The target is the bacterial ribonuclease VapC.

Target sequence: MILVDTSVWVEHLRHGLTRLDTLLQEGEVLIHPWVIGELACGQLRNRRDVLELLQGLPAAVVASDAEVLLLIERNQLMGRGIGYVDAHLLASARLSHCRLWSLDRRLAALAQEQGLADSAHPFQSGQPVDREADQE

Starting antibody Fv, with each chain numbered sequentially: VH: QVQLQESGPGLVKPSQTLSLTCTVSGYSVDDYYNWNWIRQHPGKGLEWIGYIEDPGYIYYNPSLKSRVTISRDTSKNQFSLKLSSVTAADTAVYYCARLDYDVTYWGQGTLVTVSS VL: DVVMTQSPLSLPVTLGQPASISCRSSQSVKSLFLGDRLEWFQQRPGQSPRLLIYGASDRASGVPDRFSGSGSGTDFTLKISRVEAEDVGVYYCYQSWNAAPTFGQGTKLEIK

In silico complex, binder last:
């Protein structure tokens, strides 16, 4: 199961992402209510249908504000260039025992540091063979 | 203003590696779009080879997967194709392309002939 | 693999007459959020392919309105209401629904 961030949904709804379509077909996508909210604040083609479909996806566990504040303190997330919604997504991914996929470089780096990063896996047909090397 | 241009040898010997580079101008290859390689055999149709999708996921045609490598060089704003162990059956016009949902950008195509 | 089958493979047409090209996929190409992932390309003699139709029915920018696409799921059609000399070339359907996009065989349109 993978919790998918607003940044990924924006690109998918704009031009399609093969990986997200694959994950949706496999039933591997979790939605967050705050991601739905952020998308609803934008301009959506087929707005009613898209919002209805998003609300029909399995939801991640939503962390309380207290749980998020504890996460920020324990993992020293302050000053790392992420917003409160991003901190909520990290907390929700931990509580849901799932990975987090984001196109925001800062959030993706934090997810990787916490062992929550999405990782490539071989697909049987037309799937990723490997990721581009993430070498330091 | 996005432009793509293929470059590489027009002649490759059997059993060697075909190597092509696509130079992109007017846009960064380090972004969300699908950066494709597509080929067209003489007098025949289009065949998709593979693409890179940001954040760096790579997808290959299953029939070519064992011989194909696609990579990016973001410092030169290029992406590349390597096809190993070529035969005469790999003779084709090779295109690089960015295929968006509602717009596409194609290179001019480059003929690669596999011959001794 | 999603197999895309075009019919006819050769299409001689008189100038000013309509033309119709069929494309059938071996399985549905409908994405949950994006609709039908079906495109039509035109390749004029000696040129790179050009996008005509995306999402089965939407015309790409700069494409004349004599071109139209229809269909859903597995059965799709490209229509040209009145063929012009510049329409000579090969037409391909293309699916981008899964991680292994595929082209149809192509339909060669020629003027009689």

All structures and binding effects described here are computer predictions, not measurements.

## Design 1: CDR-H1 and CDR-H2

Q: Heavy-chain Tyr32 rests against target Glu11 and Leu103, Tyr33 hydrogen-bonds to target Arg14 and lies against His15, and Asp54 grazes target Leu103. Might heavy-chain p.Tyr32Gly + p.Tyr33Gly + p.Asp54Val be expected to bind more poorly than the start?

A: No, it is predicted to bind better, and all three mutations are kept. The glycines and valine make only light contact, but heavy-chain Asp100 now meets target His15 and hydrogen-bonds to it. Removing two bulky rings may let the loops settle closer, though no single mutation can be credited.

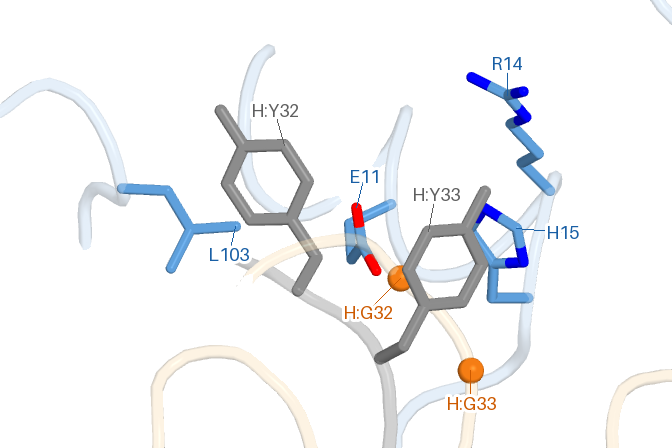
Heavy-chain p.Tyr32Gly + p.Tyr33Gly near target Glu11, Arg14, His15 and Leu103, with old side chains gray, new ones orange and target residues blue. Each close-up shows one of several predicted models, with close polar atoms joined by dashes; the text follows the consensus of the predictions, so the two can differ.

## Design 2: CDR-H2, CDR-L1 and CDR-L3

Q: Heavy-chain Pro55 sits against target Leu103, light-chain Ser31 hydrogen-bonds to target Asp21, and light-chain Asn98 brushes target Thr18. Would heavy-chain p.Pro55Lys + light-chain p.Ser31Arg + p.Asn98Asp be preferred over the best design so far?

A: No, the best design so far is predicted to bind better. Lys55 still meets target Leu103, and Arg31 bonds to target Asp21 and Gln25, but Asp98 finds no lasting partner. The binder shifts, and light-chain Trp97 leaves target Gln25. The new salt bridge to Asp21 may not repay that rearrangement.

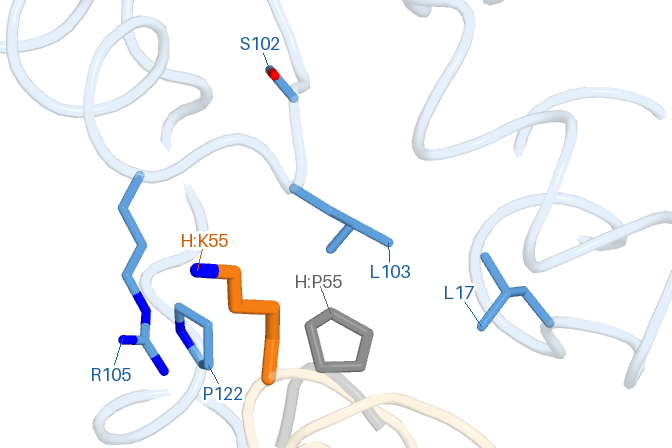
Heavy-chain p.Pro55Lys near target Leu17, Leu103 and Arg105.

## Design 3: CDR-H1, CDR-H2 and CDR-L1

Q: Heavy-chain Tyr27 grazes target His15, heavy-chain Ile58 lies against target Val129, and light-chain Leu34 covers target His12 and Leu13. Is heavy-chain p.Tyr27Leu + p.Ile58Tyr + light-chain p.Leu34Ser likely to hurt the interaction?

A: Yes, the predicted loss is large. Leu27 has no steady contact, Tyr58 only skims target Pro128 and Val129, and Ser34 merely brushes target Asp21. The binder moves, and heavy-chain Asp100 fits less closely against target His15. Lost hydrophobic packing at positions 34 and 58 is a plausible cause.

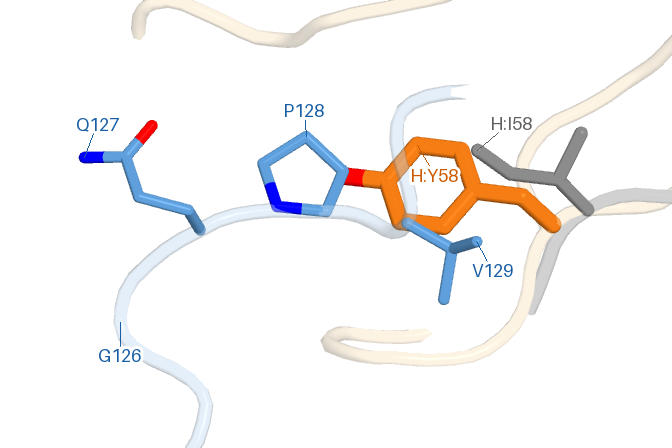
Heavy-chain p.Ile58Tyr beside target Pro128 and Val129.

## Design 4: CDR-H2 and CDR-L1

Q: Heavy-chain Pro55 contacts target Leu103, heavy-chain Tyr57 lies along and hydrogen-bonds to target Arg19, and light-chain Leu32 meets target Leu53. Might heavy-chain p.Pro55Ser + p.Tyr57Phe + light-chain p.Leu32Ser be expected to bind more poorly?

A: Yes, poorer binding is expected. Phe57 contacts target Arg19 and Arg131 but lacks a hydroxyl for the hydrogen bond. Both serines make only faint contact, probably because they are too small and polar to cover the target leucines. Heavy-chain Glu53 also loosens its hold on target Thr18.

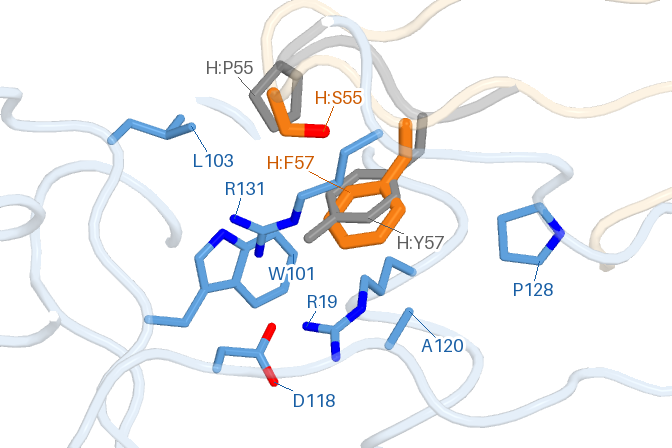
Heavy-chain p.Pro55Ser + p.Tyr57Phe near target Arg19, Trp101, Leu103 and Arg131.

## Design 5: CDR-H2 and CDR-H3

Q: Heavy-chain Glu53 lies against target Leu17 and Thr18, hydrogen-bonding to the Thr18 side chain and the backbone of Thr18 and Arg19. Heavy-chain Tyr57 bonds to target Arg19, and Arg98 grazes target His15. Would heavy-chain p.Glu53Trp + p.Tyr57Phe + p.Arg98Asn be preferred?

A: No, its predicted binding is far worse. The complex cannot be modelled reliably, so the new contacts are unknown. Phe57 still allowed a modelled complex in design 4, which casts suspicion on the other mutations. In particular, a bulky tryptophan could not replace the glutamate as a hydrogen-bond acceptor.

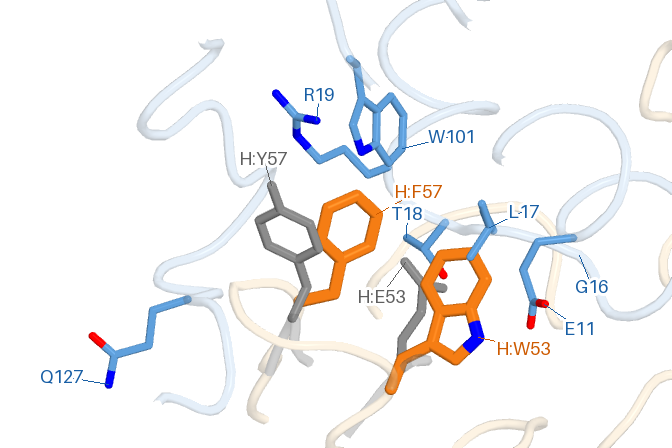
Heavy-chain p.Glu53Trp + p.Tyr57Phe, overlaid on the earlier design's pose, near target Leu17, Thr18 and Arg19.

## Design 6: CDR-H3

Q: Heavy-chain Tyr101 makes only glancing contact with target Arg14, His15 and Arg45. Is heavy-chain p.Tyr101Leu likely to hurt the interaction?

A: No, it is predicted to help, and it joins the best design so far. Leu101 nestles against target His15, and heavy-chain Tyr57 gains contact with target Trp101. A compact, branched side chain seems to fit this helical surface better than the long aromatic one.

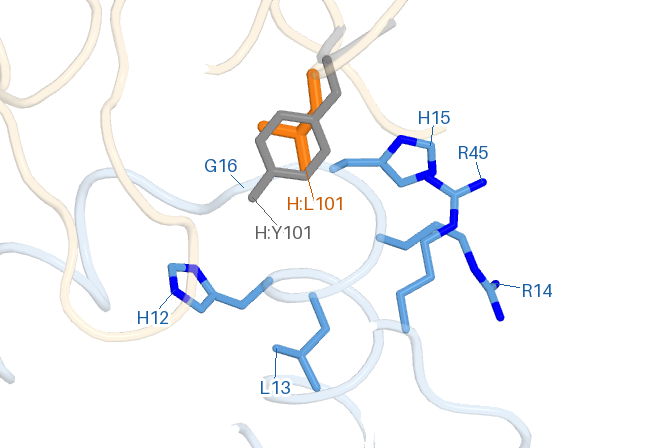
Heavy-chain p.Tyr101Leu beside target Arg14, His15 and Arg45.

## Design 7: CDR-L3

Q: Light-chain Trp97 leans on target Gln25. Might light-chain p.Trp97Phe be expected to bind more poorly?

A: No, binding is predicted to be similar, and the mutation is not kept. Phe97 contacts both target Asp21 and Gln25. Heavy-chain Leu101 gains target Arg14, while heavy-chain Tyr57 loses target Trp101. Either aromatic ring appears able to cover this part of the helix.

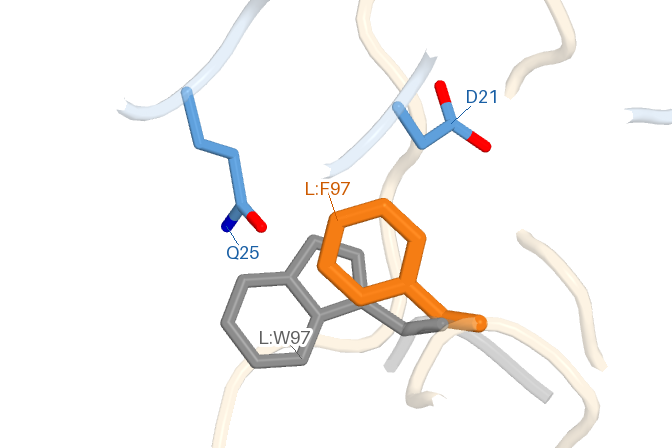
Light-chain p.Trp97Phe beside target Asp21 and Gln25.

## Design 8: CDR-H2, CDR-H3 and CDR-L3

Q: Heavy-chain Pro55 touches target Leu103, heavy-chain Asp100 lies against and hydrogen-bonds to target His15, and light-chain Asn98 brushes target Thr18. Would heavy-chain p.Pro55Asp + p.Asp100Ser + light-chain p.Asn98Arg be preferred?

A: No, the best design so far should bind better, by prediction. Asp55 keeps target Leu103 and hydrogen-bonds to target Trp101. Ser100 retains the bond to target His15 without the packing, and Arg98 has no stable partner. The binder shifts, and light-chain Phe33 loses target Leu13. The looser packing may outweigh the new bond.

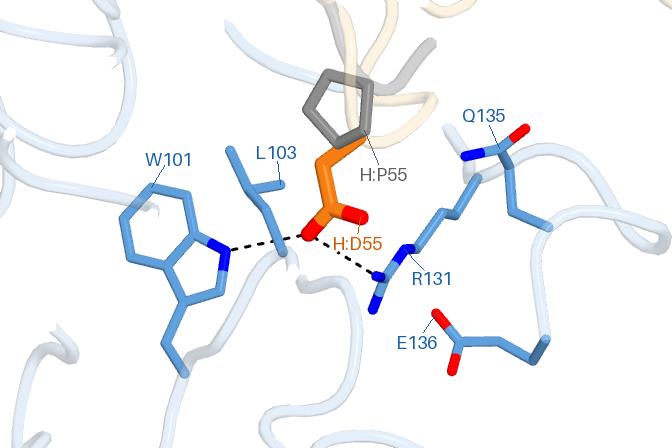
Heavy-chain p.Pro55Asp beside target Trp101 and Leu103.

## Design 9: CDR-L3

Q: Light-chain Ala99 just reaches target Thr18 and Phe123. Is light-chain p.Ala99Glu likely to hurt the interaction?

A: No, the predicted interaction stays about the same, so Ala99 remains. Glu99 rests against target Thr18 without forming a salt bridge, and heavy-chain Glu53 loses its bond to the backbone of target Arg19. The position seems to have room for a charge but no use for it.

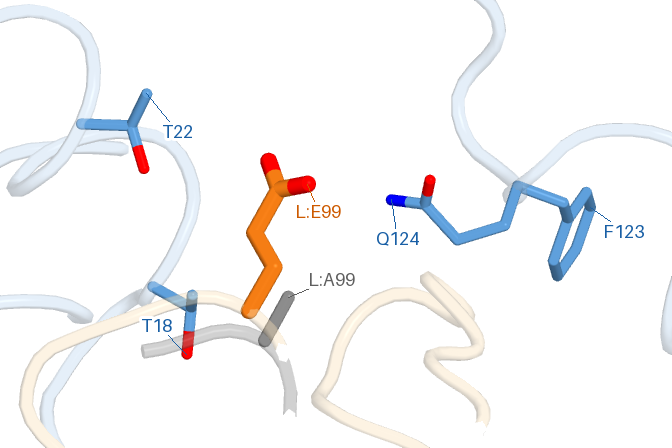
Light-chain p.Ala99Glu near target Thr18, Thr22 and Phe123.

## Design 10: CDR-L1

Q: Light-chain Ser31 hydrogen-bonds to target Asp21, and light-chain Leu34 contacts target His12. Between them, Phe33 fills a hydrophobic patch of target Trp9, Leu13, Leu24, Leu53, Leu54 and Leu57. Might light-chain p.Ser31Asn + p.Phe33Val + p.Leu34Gln be expected to bind more poorly?

A: Yes, much poorer binding is expected. Asn31 still bonds to target Asp21, and Gln34 bonds to target His12, but Val33 reaches only target His12 and Leu53. The binder shifts, and light-chain Leu32 and Trp97 lose their packing. Polar bonds probably cannot make up for the vacated patch.

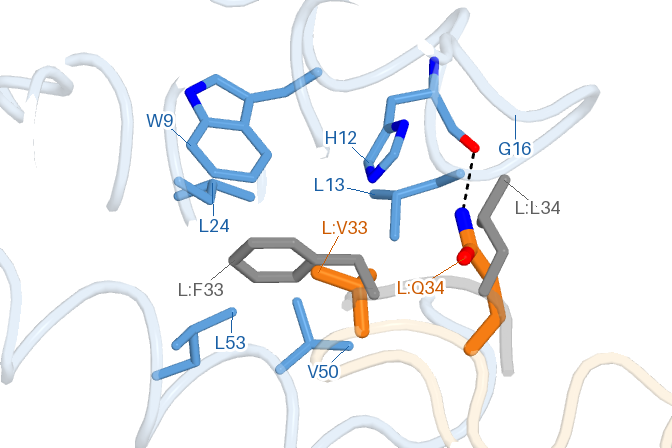
Light-chain p.Phe33Val + p.Leu34Gln near target Trp9, His12, Leu13, Leu24 and Leu53.

## Design 11: CDR-H3 and CDR-L1

Q: Heavy-chain Asp100 hydrogen-bonds to target His15. Salt bridges join heavy-chain Asp102 to target Arg45 and light-chain Arg37 to target Asp21. Would heavy-chain p.Asp100Phe + p.Asp102Ser + light-chain p.Arg37Tyr be preferred?

A: No, it is predicted to bind far worse. Phe100 lies against target His15 and Gly16 without a hydrogen bond, Ser102 loses steady contact, and Tyr37 offers target Asp21 packing and a neutral hydrogen bond. The binder moves, taking heavy-chain Leu101 off target His15. Losing both charge pairs while disturbing the fit at His15 likely explains the drop.

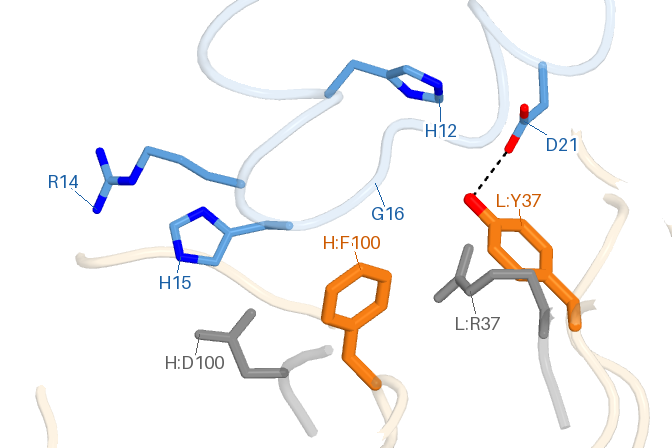
Heavy-chain p.Asp100Phe + light-chain p.Arg37Tyr near target His15, Gly16 and Asp21.

## Design 12: CDR-L3

Q: Light-chain Trp97 leans on target Gln25, light-chain Asn98 brushes target Thr18, and light-chain Pro101 has no lasting contact. Is light-chain p.Trp97Phe + p.Asn98Arg + p.Pro101Leu likely to hurt the interaction?

A: No, it is predicted to help, and all three mutations are carried forward. Phe97 covers target Asp21 and Gln25, Arg98 hydrogen-bonds to Gln25, and the new leucine grazes target Thr18. As the binder shifts, heavy-chain Val54 replaces Pro55 against target Leu103. Phe97 alone made little difference in design 7, so the gain may reflect a reshaped loop.

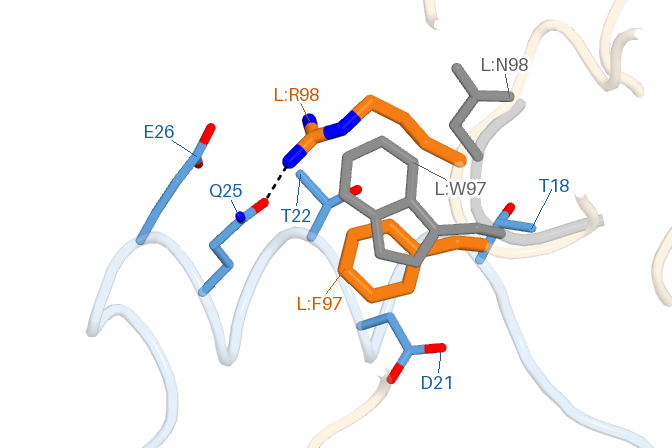
Light-chain p.Trp97Phe + p.Asn98Arg near target Thr18, Asp21 and Gln25.

## Design 13: CDR-H2

Q: Heavy-chain Gly56 makes no steady contact with the target. Might heavy-chain p.Gly56Gln be expected to bind more poorly?

A: No, predicted binding is similar, and Gly56 stays. Gln56 only skims target Ser102, Leu103, Phe123 and Val129, which suggests spare room but no firm partner. Heavy-chain Glu53 and Tyr57 regain contacts with target Arg19, without a clear benefit.

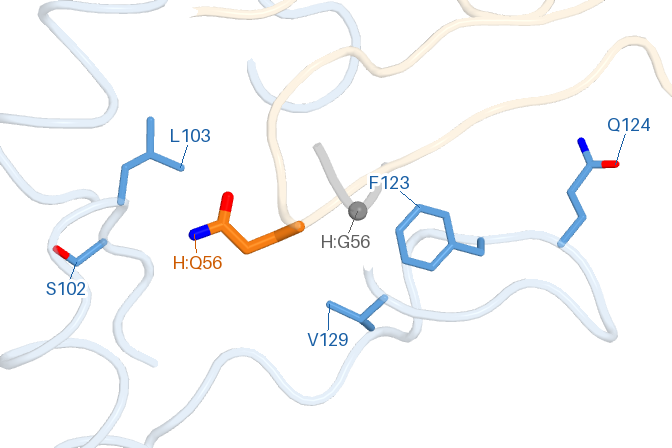
Heavy-chain p.Gly56Gln near target Ser102, Leu103, Phe123 and Val129.

## Design 14: CDR-H3 and CDR-L1

Q: Heavy-chain Leu101 rests on target Arg14 and His15, light-chain Phe33 fills the hydrophobic patch, and light-chain Arg37 now only grazes target His15 and Asp21. Would heavy-chain p.Leu101Arg + light-chain p.Phe33Val + p.Arg37Lys be preferred?

A: No, the best design so far is predicted to bind much better. Val33 keeps only target Trp9. Arg101 and Lys37 bond to the target backbone, but Arg101 brings positive charge close to target Arg45. The binder shifts, and heavy-chain Asp100 loses target His15. Charge repulsion and the underfilled patch may both contribute.

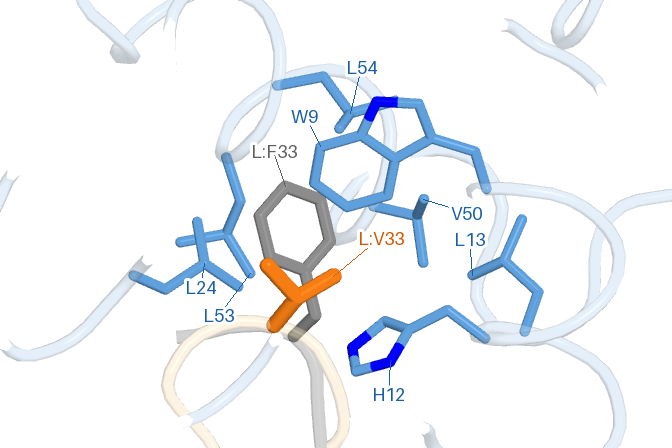
Light-chain p.Phe33Val near target Trp9, Leu13, Leu24, Val50, Leu53 and Leu54.

## Design 15: CDR-L1

Q: Light-chain Ser31 hydrogen-bonds to target Asp21. Is light-chain p.Ser31Gln likely to hurt the interaction?

A: Yes, a large loss is predicted. Gln31 keeps the bond and adds packing against target Asp21, yet the binder shifts. Light-chain Phe33 loses target Leu13, light-chain Phe97 leaves Asp21, and heavy-chain Glu53 loses a bond to target Thr18. The site probably needs a short side chain, consistent with the poorer designs carrying arginine or asparagine here.

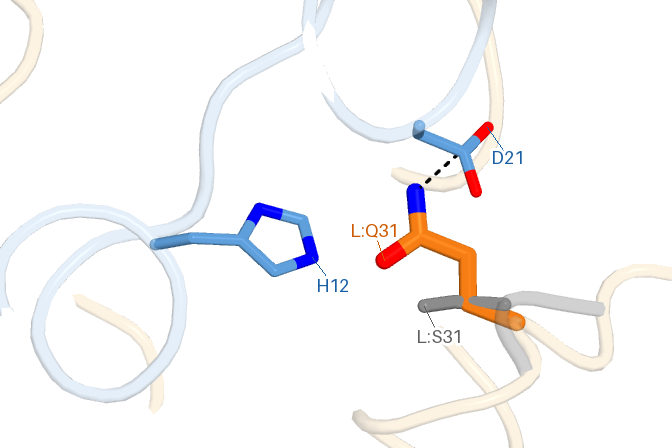
Light-chain p.Ser31Gln beside target His12 and Asp21.

## Design 16: CDR-L3

Q: Light-chain Arg98 hydrogen-bonds to target Gln25. Might light-chain p.Arg98Ser be expected to bind more poorly?

A: No, binding is predicted to be similar, and Arg98 is retained. Ser98 only brushes target Thr18, the binder shifts, and heavy-chain Tyr57 regains target Arg19. The bond to Gln25 therefore seems dispensable and is unlikely to explain the gain in design 12.

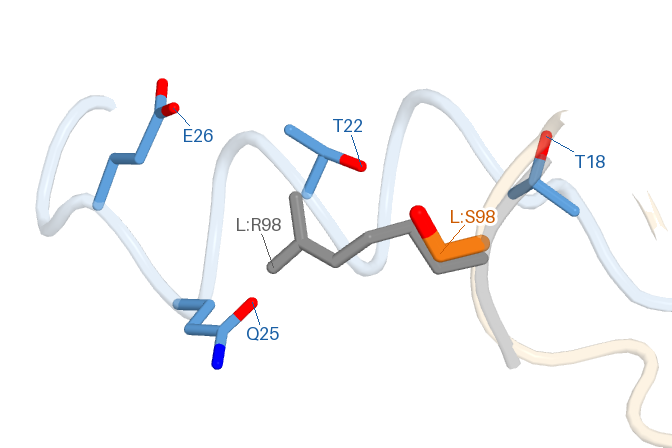
Light-chain p.Arg98Ser near target Thr18, Thr22 and Gln25.

## The resulting antibody

Design 12 is the best overall, with a confidently modelled interface and far better predicted binding than the start. It carries heavy-chain p.Tyr32Gly + p.Tyr33Gly + p.Asp54Val + p.Tyr101Leu and light-chain p.Trp97Phe + p.Asn98Arg + p.Pro101Leu.

Final sequence: VH: QVQLQESGPGLVKPSQTLSLTCTVSGYSVDDGGNWNWIRQHPGKGLEWIGYIEVPGYIYYNPSLKSRVTISRDTSKNQFSLKLSSVTAADTAVYYCARLDLDVTYWGQGTLVTVSS VL: DVVMTQSPLSLPVTLGQPASISCRSSQSVKSLFLGDRLEWFQQRPGQSPRLLIYGASDRASGVPDRFSGSGSGTDFTLKISRVEAEDVGVYYCYQSFRAALTFGQGTKLEIK

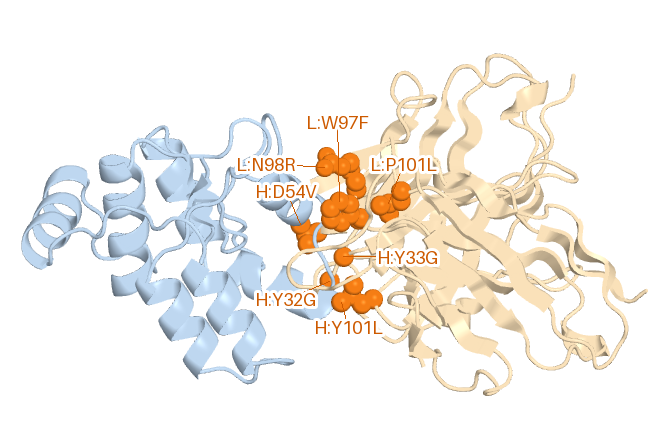
The whole final complex, with the target pale blue, the binder pale orange and side chains that differ from the start shown as orange spheres.

## What the predictions favor

On the light chain, the predictions favor a large hydrophobic ring at position 33 to fill the patch around target Trp9, Leu13, Leu24 and Leu53, flanked by leucines at 32 and 34. Position 31 suits a small hydrogen-bonding serine facing target Asp21, and position 97 accepts phenylalanine or tryptophan against target Gln25.

On the heavy chain, they favor Asp100 and a compact Leu101 at target His15, with Glu53 bonding to target Thr18 and Tyr57 bonding to target Trp101. Glycines at 32 and 33 and valine at 54 are favored as a group. Heavy-chain Tyr51 bonds to target Thr18 and Asp30 pairs with target Arg105, though neither is tested by mutation.

The clearest thing to avoid is a longer side chain at light-chain 31. Evidence from combined mutations also argues against shrinking light-chain Phe33, making its neighboring leucines polar, replacing heavy-chain Glu53 or Asp100 with aromatics, and putting positive charge near target Arg45. Heavy-chain 56 and light-chain 98 and 99 appear tolerant. Overall, the predictions favor preserving the fit of the whole interface over adding a local contact that displaces it.